The target is an HTH luxR-type domain-containing protein from Aureimonas.

Target sequence: MDAAPNDEQRVAFTRRKVEHRKTFETFQIDEGFARKLRAFGDRYQLTMAELRLVIVLQEGRGLKAAARRIGVGYETVRTQVKSVFIKTGTKRQADVVTLLASFSES

Starting nanobody, numbered sequentially along the chain: QVQLVESGGGSVQPGESLRLSCQASGRVFDILAMAWYRQAPGKQRELVARILNDGSTQYGDSAWGRFTISRDNTRNTVYLQMTSLNVEDTAVYYCNGAYPDPDDPFSIEDYWGRGTQVTVSS

The predicted pose of the binder on its target:
Amino acid sequence: MDAAPNDEQRVAFTRRKVEHRKTFETFQIDEGFARKLRAFGDRYQLTMAELRLVIVLQEGRGLKAAARRIGVGYETVRTQVKSVFIKTGTKRQADVVTLLASFSES
Amino acid sequence: QVQLVESGGGSVQPGESLRLSCQASGRVFDILAMAWYRQAPGKQRELVARILNDGSTQYGDSAWGRFTISRDNTRNTVYLQMTSLNVEDTAVYYCNGAYPDPDDPFSIEDYWGRGTQVTVSS
């Protein structure tokens, strides 16, 4: 059994949980999928910006539509998507969607 | 053309250290990340360590506190410092480079070196 976190770790953990909750509420993510997404992001060390991008990509939309839905510039999405591919060991959008679909929390 | 050339492999005894090097040539300003993978006989190739162009790093489960990846951008070279080696680290170690796909701005492509053998035996 792991040792209890100290106060600084508790604050960082709580802030991260709040950021996840805000994102999942914004994109209307049910709790089962939210748990999967949190575990996925932790496993591959995705930032919250990158995790938002993964959510939009799994919807099957093009990257221009993704930029509009997230509220960032097209070039920002272009940079973020390559970072997602590198961090997840994939090469393109379909690979990330497949990886997420088969991802196990265990 | 992209070339990734590994060096530094060899035979060592348990508990010893090795430093692997991988020098990239061709498209060196396009490099998005460089990584080390390994494949032991009868096993699947697995990530050991990765360093992205912003300096952030990822480590595979096998590297856990014993291996360190670093990069010298002036030589376009990535290093893997391996310490506390044990027999289970015996494998071919492959350098990998991730690059933008020139035909699809929203995809990446990667290139692999030929690999360098690391053998840990008493």
């Amino acid at each position: 059994m792991d040792a209890a976190p100290n106060d600084e770790q508790r604050v960082a953990f709580t802030r991260r949980k709040v950021e996840h909750r805000k994102t999942f509420e914004t994109f209307q993510i049910d709790e089962g999928f939210a748990r999967k997404l949190r575990a996925f992001g932790d496993r591959y060390q995705l930032t919250m910006a990158e995790l938002r991008l993964v959510i939009v990509l799994q919807e099957g939309r093009g990257l221009k539509a993704a930029a509009r839905r997230i509220g960032v510039g097209y070039e920002t999405v272009r940079t973020q998507v390559k970072s997602v591919f590198i961090k997840t060991g994939t090469k393109r959008q379909a690979d990330v969607v497949t990886l997420l679909a088969s991802f196990s929390e265990s | 053309q992209v070339q990734l050339v590994e060096s530094g492999g060899g035979s060592v005894q348990p508990g010893e250290s090795l430093r692997l090097s991988c020098q990239a040539s061709g498209r060196v300003f396009d490099i998005l990340a460089m990584a080390w993978y390994r494949q032991a006989p009868g096993k699947q190739r697995e990530l050991v360590a990765r360093i992205l162009n912003d300096g952030s790093t990822q480590y595979g489960d096998s590297a856990w506190g014993r291996f360190t990846i670093s990069r010298d951008n002036t030589r376009n070279t990535v290093y893997l410092q391996m310490t506390s080696l044990n027999v289970e680290d015996t494998a071919v170690y492959y350098c990998n480079g991730a690059y933008p796909d020139p035909d699809d701005p929203f995809s990446i492509e990667d290139y692999w070196g030929r690999g360098t053998q690391v053998t840990v035996s008493s």

All structures and effects on binding here are computed by a model, and none is measured.

The first candidate carries F106->V and S107->R in the binder's CDR3, and it is predicted to bind more loosely than the starting design. F106 lies against target L63, Y74 and R78, while S107 only grazes the target. The candidate has no reliable pose, but valine may be too short to replace the ring, and arginine may be repelled by the target's nearby K82, K91 and R92. The starting design stays.

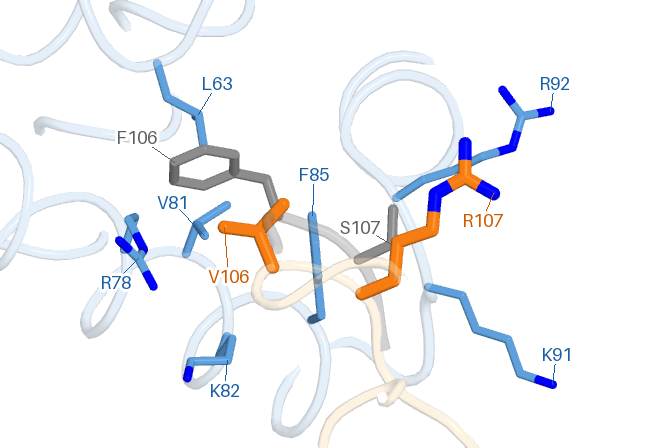
F106->V and S107->R near target L63, R78, K82, K91 and R92, with old side chains gray, new ones orange and target residues blue. These views use one predicted model apiece and draw its polar contacts as dashes; the text follows the consensus of the predictions, so the two can differ.

Relative to the starting design, L32->W, T57->A and F106->Y make the predicted interaction far weaker. L32, in CDR1, rests on target K82 and I86, where tryptophan may be too bulky. T57, in CDR2, hardly reaches target Q45, and tyrosine adds only a hydroxyl at binder position 106. Without a dependable pose the cause stays open, and the edits are dropped.

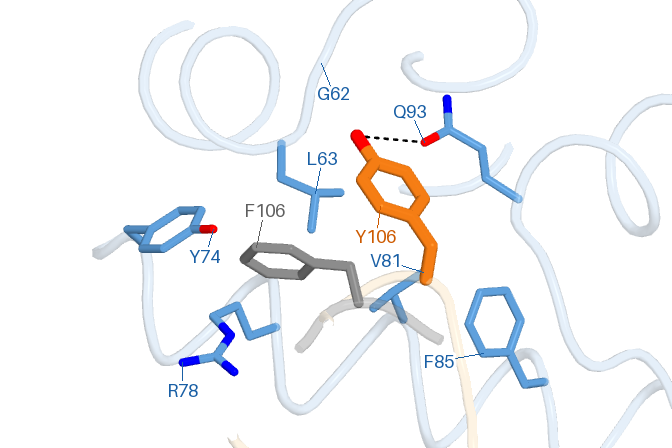
F106->Y beside target L63, Y74 and R78.

For predicted binding, A33->P with I108->V is very harmful. A33, in CDR1, touches target I86. I108, in CDR3, sits against target K82, F85 and K91 and forms a backbone hydrogen bond with K91. The model cannot place this candidate with confidence. Proline may distort CDR1, and valine offers less nonpolar surface. Neither is kept.

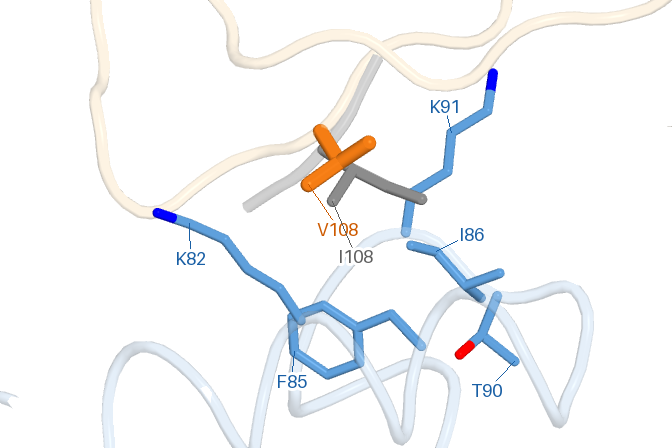
I108->V, laid onto the earlier design's pose, near target K82, F85 and K91.

The thing to know about S107->G with D110->Y is that the pair greatly strengthens the predicted interaction. In CDR3, D110 forms a salt bridge with target K91. Y110 instead hydrogen-bonds to the backbone of target F85 and T90 and lies along G89, T90 and K91, while G107 only brushes K91. A ring that covers the target's loop and anchors its hydroxyl there plausibly outweighs an exposed charge pair, although glycine may contribute. CDR2 also gains contact with target Q45. This becomes the best design so far.

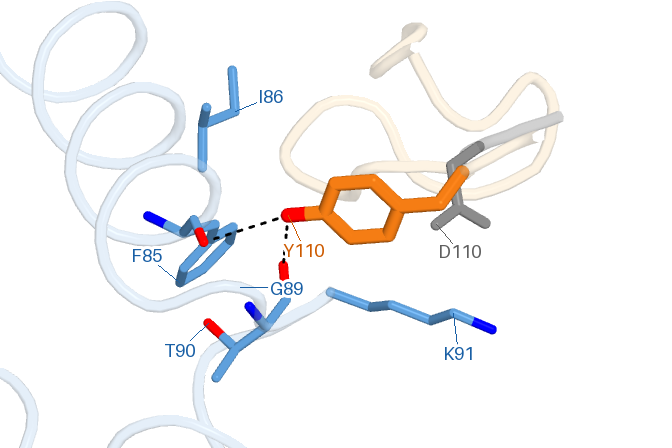
D110->Y beside target F85, G89, T90 and K91.

Following Q58->Y, Y59->P and P105->W, predicted binding is about the same. In CDR2, Y58 hydrogen-bonds to target K87 but loses the bond Q58 makes to the backbone of target Y44. Proline, lacking an amide hydrogen, gives up the backbone bond from binder position 59 to target Q45. In CDR3, W105 adds contact with target Y74, E75 and R78. Gains and losses may cancel, and the edits are not adopted.

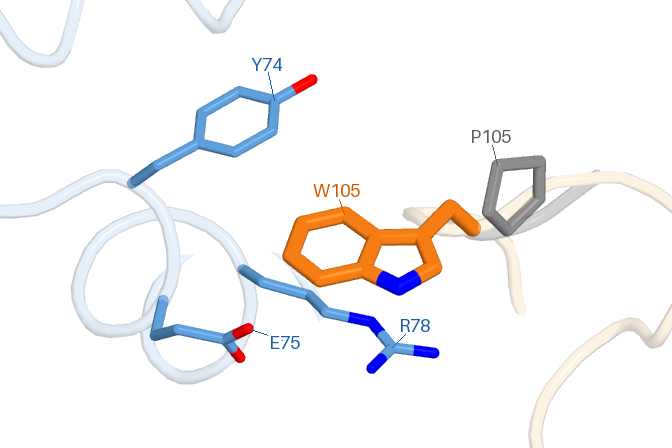
P105->W beside target Y74, E75 and R78.

With L32->A, L52->Y and Y59->Q, the nanobody is predicted to bind far more loosely than the best design so far. Both leucines, from CDR1 and CDR2, press against target I86. Alanine would uncover part of this hydrophobic residue, and tyrosine would bring a hydroxyl near it, but no trustworthy pose confirms either idea. The candidate is set aside.

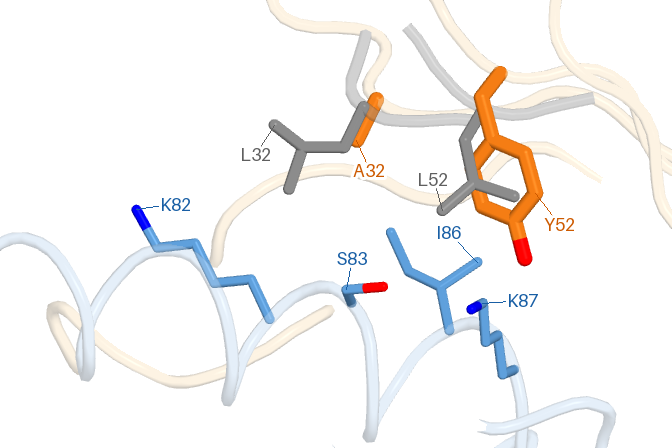
L52->Y and L32->A near target K82, S83, I86 and K87.

A33->I with Y110->G probably binds much more loosely, by the model's estimate. Glycine removes the ring and hydroxyl that engage the target's loop, and isoleucine may crowd target I86. The pose is uncertain, and both edits are discarded.

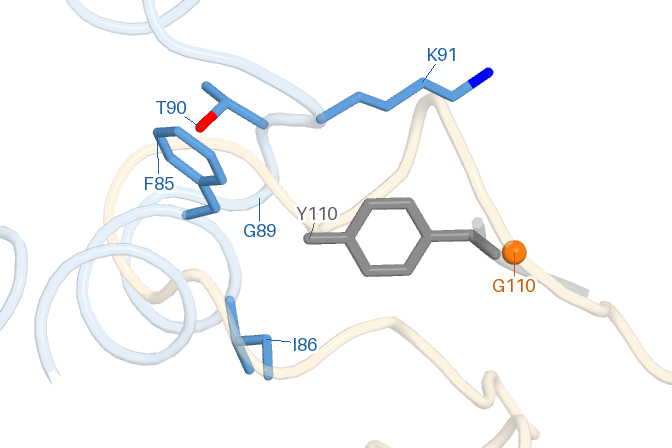
Y110->G, laid onto the earlier design's pose, near target F85, G89, T90 and K91.

Relative to the best design so far, Q58->S, A98->E and D104->Q make the predicted interaction much weaker. Serine is probably too short for the bonds Q58 makes to the backbone of target Y44 and K87. Glutamate puts a charge where CDR3's A98 meets target I86, whereas D104 only skims target R92. No firm pose emerges, and nothing is carried forward.

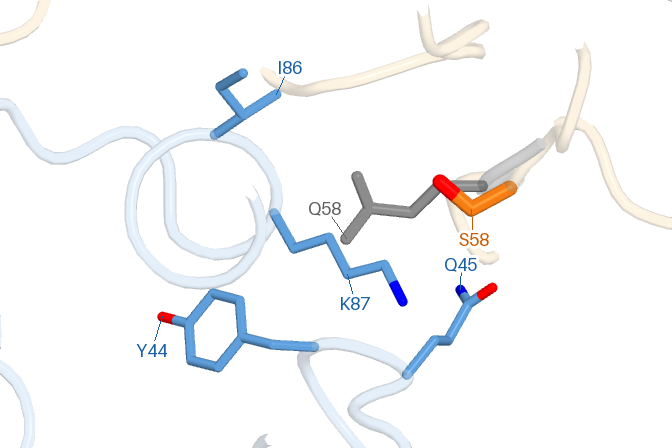
Q58->S, laid onto the earlier design's pose, near target Y44, Q45 and K87.

For predicted binding, Y59->N, F106->D and G107->A are beneficial. D106 stays against target L63, and where the phenyl ring simply touched target Y74 and R78, it forms a hydrogen bond and a salt bridge, respectively. An acid seems to suit this basic patch. A107 reaches target R92, while N59 loses the backbone bond to target Q45. The credit cannot be divided, and all three enter the best design so far.

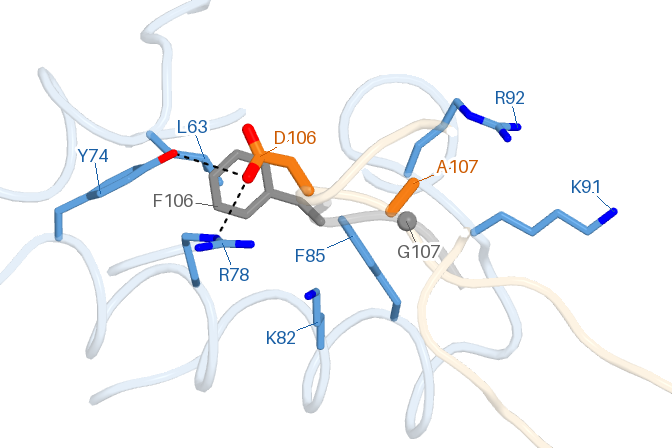
F106->D and G107->A near target L63, Y74, R78 and R92.

L52->M, E109->S and Y110->S together greatly weaken the predicted interaction. M52 still touches target I86 and adds S83, and neither E109 nor S109 makes steady contact. S110 loses all the tyrosine's contacts with the target's loop, which is the likeliest cause. The edits are dropped.

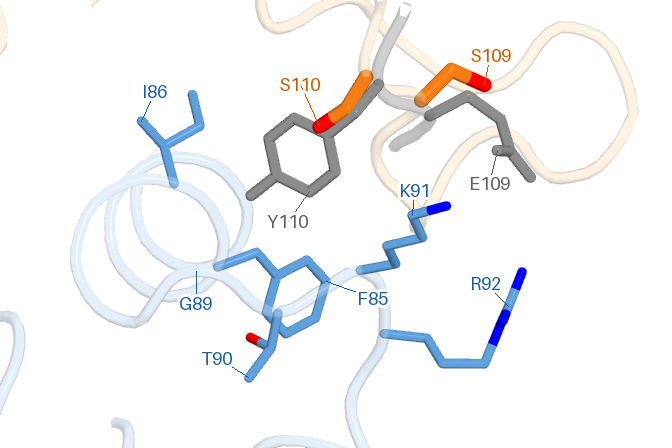
Y110->S and E109->S near target F85, G89, T90, K91 and R92.

Following A33->Y, P105->R and Y110->I, predicted binding is sharply reduced. The pose is unresolved, but each edit has a possible cost. Tyrosine may crowd target I86, arginine approaches the like-charged target R78 and K82, and isoleucine cannot make the side-chain hydrogen bonds of Y110. None is kept.

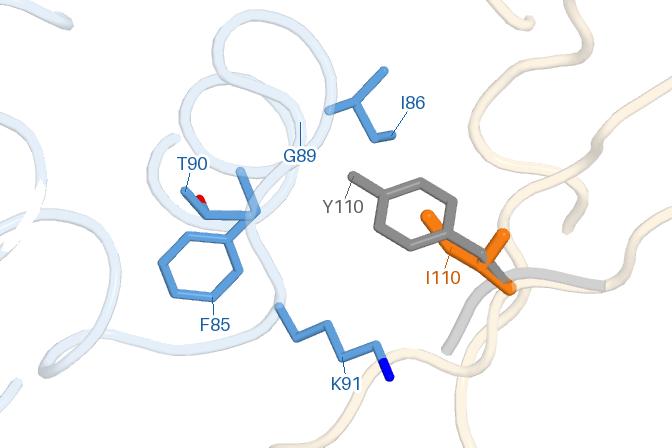
Y110->I, laid onto the earlier design's pose, near target F85, G89, T90 and K91.

With Q58->V, E109->Y and Y110->M, the nanobody is expected to bind far more loosely. V58 loses the hydrogen bonds to target Y44 and K87, Y109 finds no steady partner, and M110 retains only target G89. Binder D101 also loses a salt bridge with target R92. Nonpolar side chains appear to be poor substitutes for ones that bond to the target's backbone, and the best design so far stands.

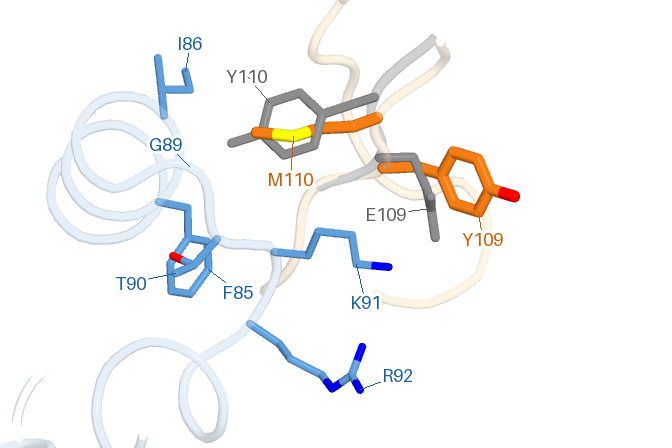
Y110->M and E109->Y near target F85, G89, T90, K91 and R92.

R50->W, L52->Y and Y110->S are predicted to loosen binding greatly. R50, in CDR2, leans on target I86 and hydrogen-bonds to its backbone, a reach tryptophan is unlikely to match. The other two edits have each appeared in a much weaker candidate already. With no credible pose to separate the effects, all three are set aside.

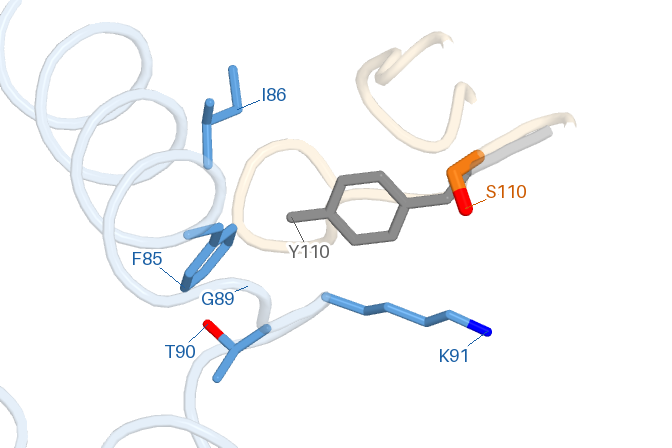
Y110->S, laid onto the earlier design's pose, near target F85, G89, T90 and K91.

Relative to the best design so far, L52->F, N59->I and A107->L make the predicted interaction stronger. F52 extends from target I86 to K87, I59 restores the backbone bond to target Q45, and L107 keeps the contact with target R92. The larger nonpolar side chains may make up for what is lost: the backbone bonds from P105 to target R78 and K82, and the salt bridge from D101 to target R92. All three edits are carried forward.

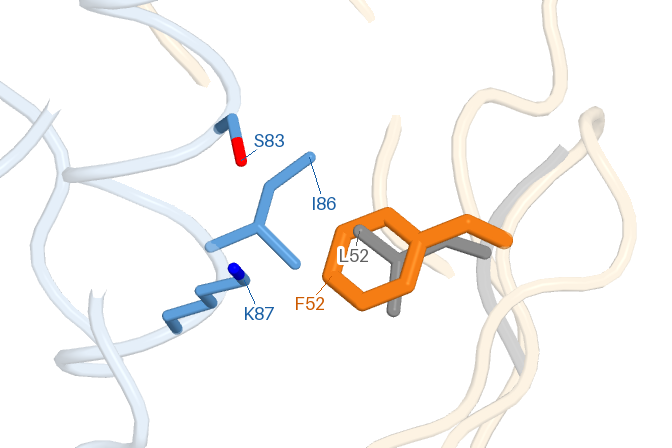
L52->F beside target S83, I86 and K87.

For predicted binding, P105->E with I108->W is very harmful. P105 now only grazes target R78 and K82, whose charge should suit glutamate. I108 nestles against target K82, F85 and I86, so an oversized tryptophan is the more obvious suspect, though the pose is too uncertain to tell. Neither is kept.

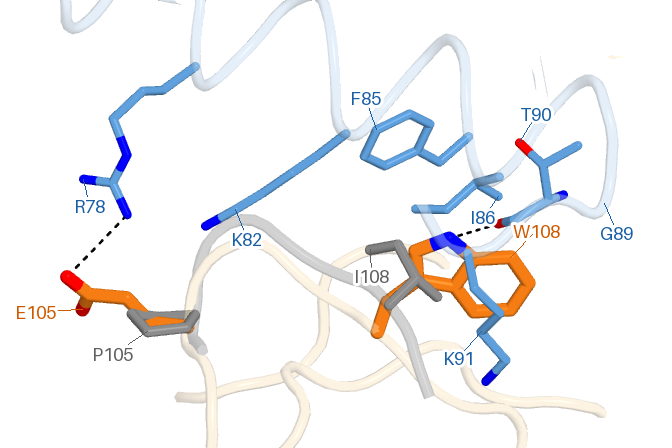
I108->W and P105->E near target R78, K82, F85 and I86.

A98->L, L107->T and Y110->N greatly weaken the predicted interaction. Leucine may not fit where A98 meets target I86, threonine offers target R92 less surface, and asparagine lacks the tyrosine's length and ring. The model settles on no clear pose, and the edits are discarded.

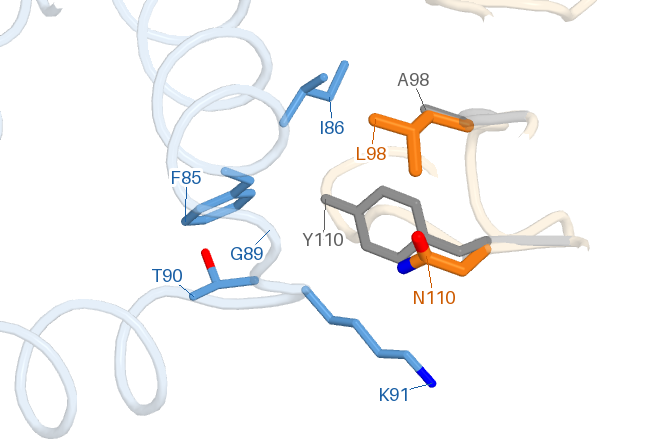
Y110->N and A98->L, laid onto the earlier design's pose, near target F85, I86, G89 and K91.

Following P105->D and Y110->D, predicted binding is sharply reduced, and no convincing pose remains. The second edit restores the starting aspartate, which paired with target K91. Extra negative charge apparently does not make up for losing the tyrosine, and removing proline may also loosen CDR3. Both are dropped.

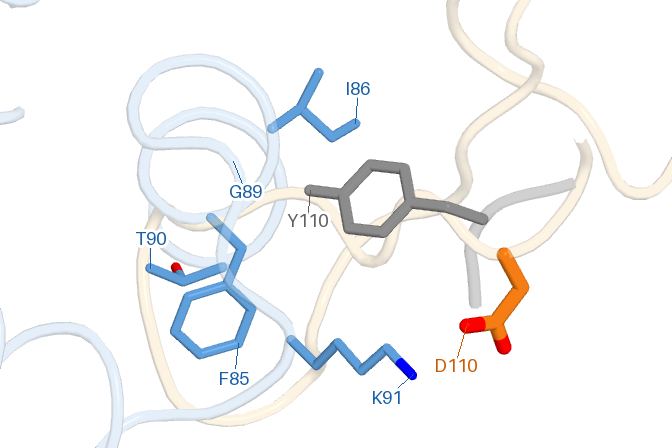
Y110->D, laid onto the earlier design's pose, near target F85, G89, T90 and K91.

The best design overall differs from the start by L52->F, Y59->I, F106->D, S107->L and D110->Y. It is predicted to bind far better than the starting nanobody, and its modelled interface is confident.

Final sequence: QVQLVESGGGSVQPGESLRLSCQASGRVFDILAMAWYRQAPGKQRELVARIFNDGSTQIGDSAWGRFTISRDNTRNTVYLQMTSLNVEDTAVYYCNGAYPDPDDPDLIEYYWGRGTQVTVSS

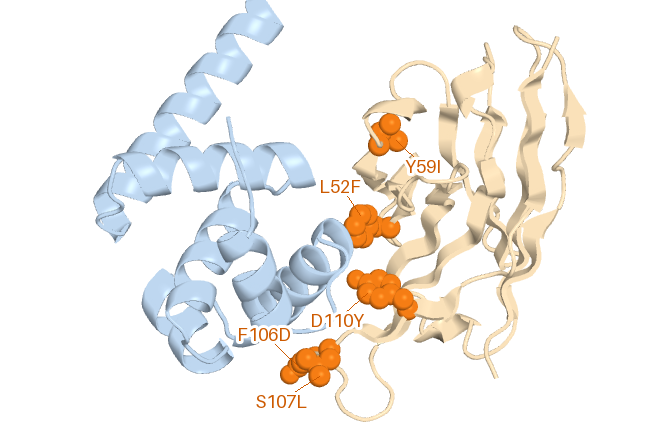
The whole final complex, with the target pale blue, the binder pale orange and side chains that differ from the start as orange spheres.

The predictions favor a binder that surrounds the target's helical I86 with nonpolar surface, here from L32, F52, A98, I108 and the stem of R50. They also favor hydrogen bonds to the target's backbone: R50 to I86, Q58 to Y44 and K87, I59 to Q45, I108 to K91, and Y110 to F85 and T90. Tyrosine at binder position 110 has the most consistent support, since every candidate that replaces it fares far worse. The target's basic residues are met by acids, D106 at R78 and, in the final model, E109 at K91, while L107 lies against R92.

The predictions argue against replacing Y110, shortening Q58, resizing I108, enlarging A33 or A98, and bringing positive charge toward the target's lysines and arginines. Because every candidate combines several edits, these preferences at single positions remain inferences.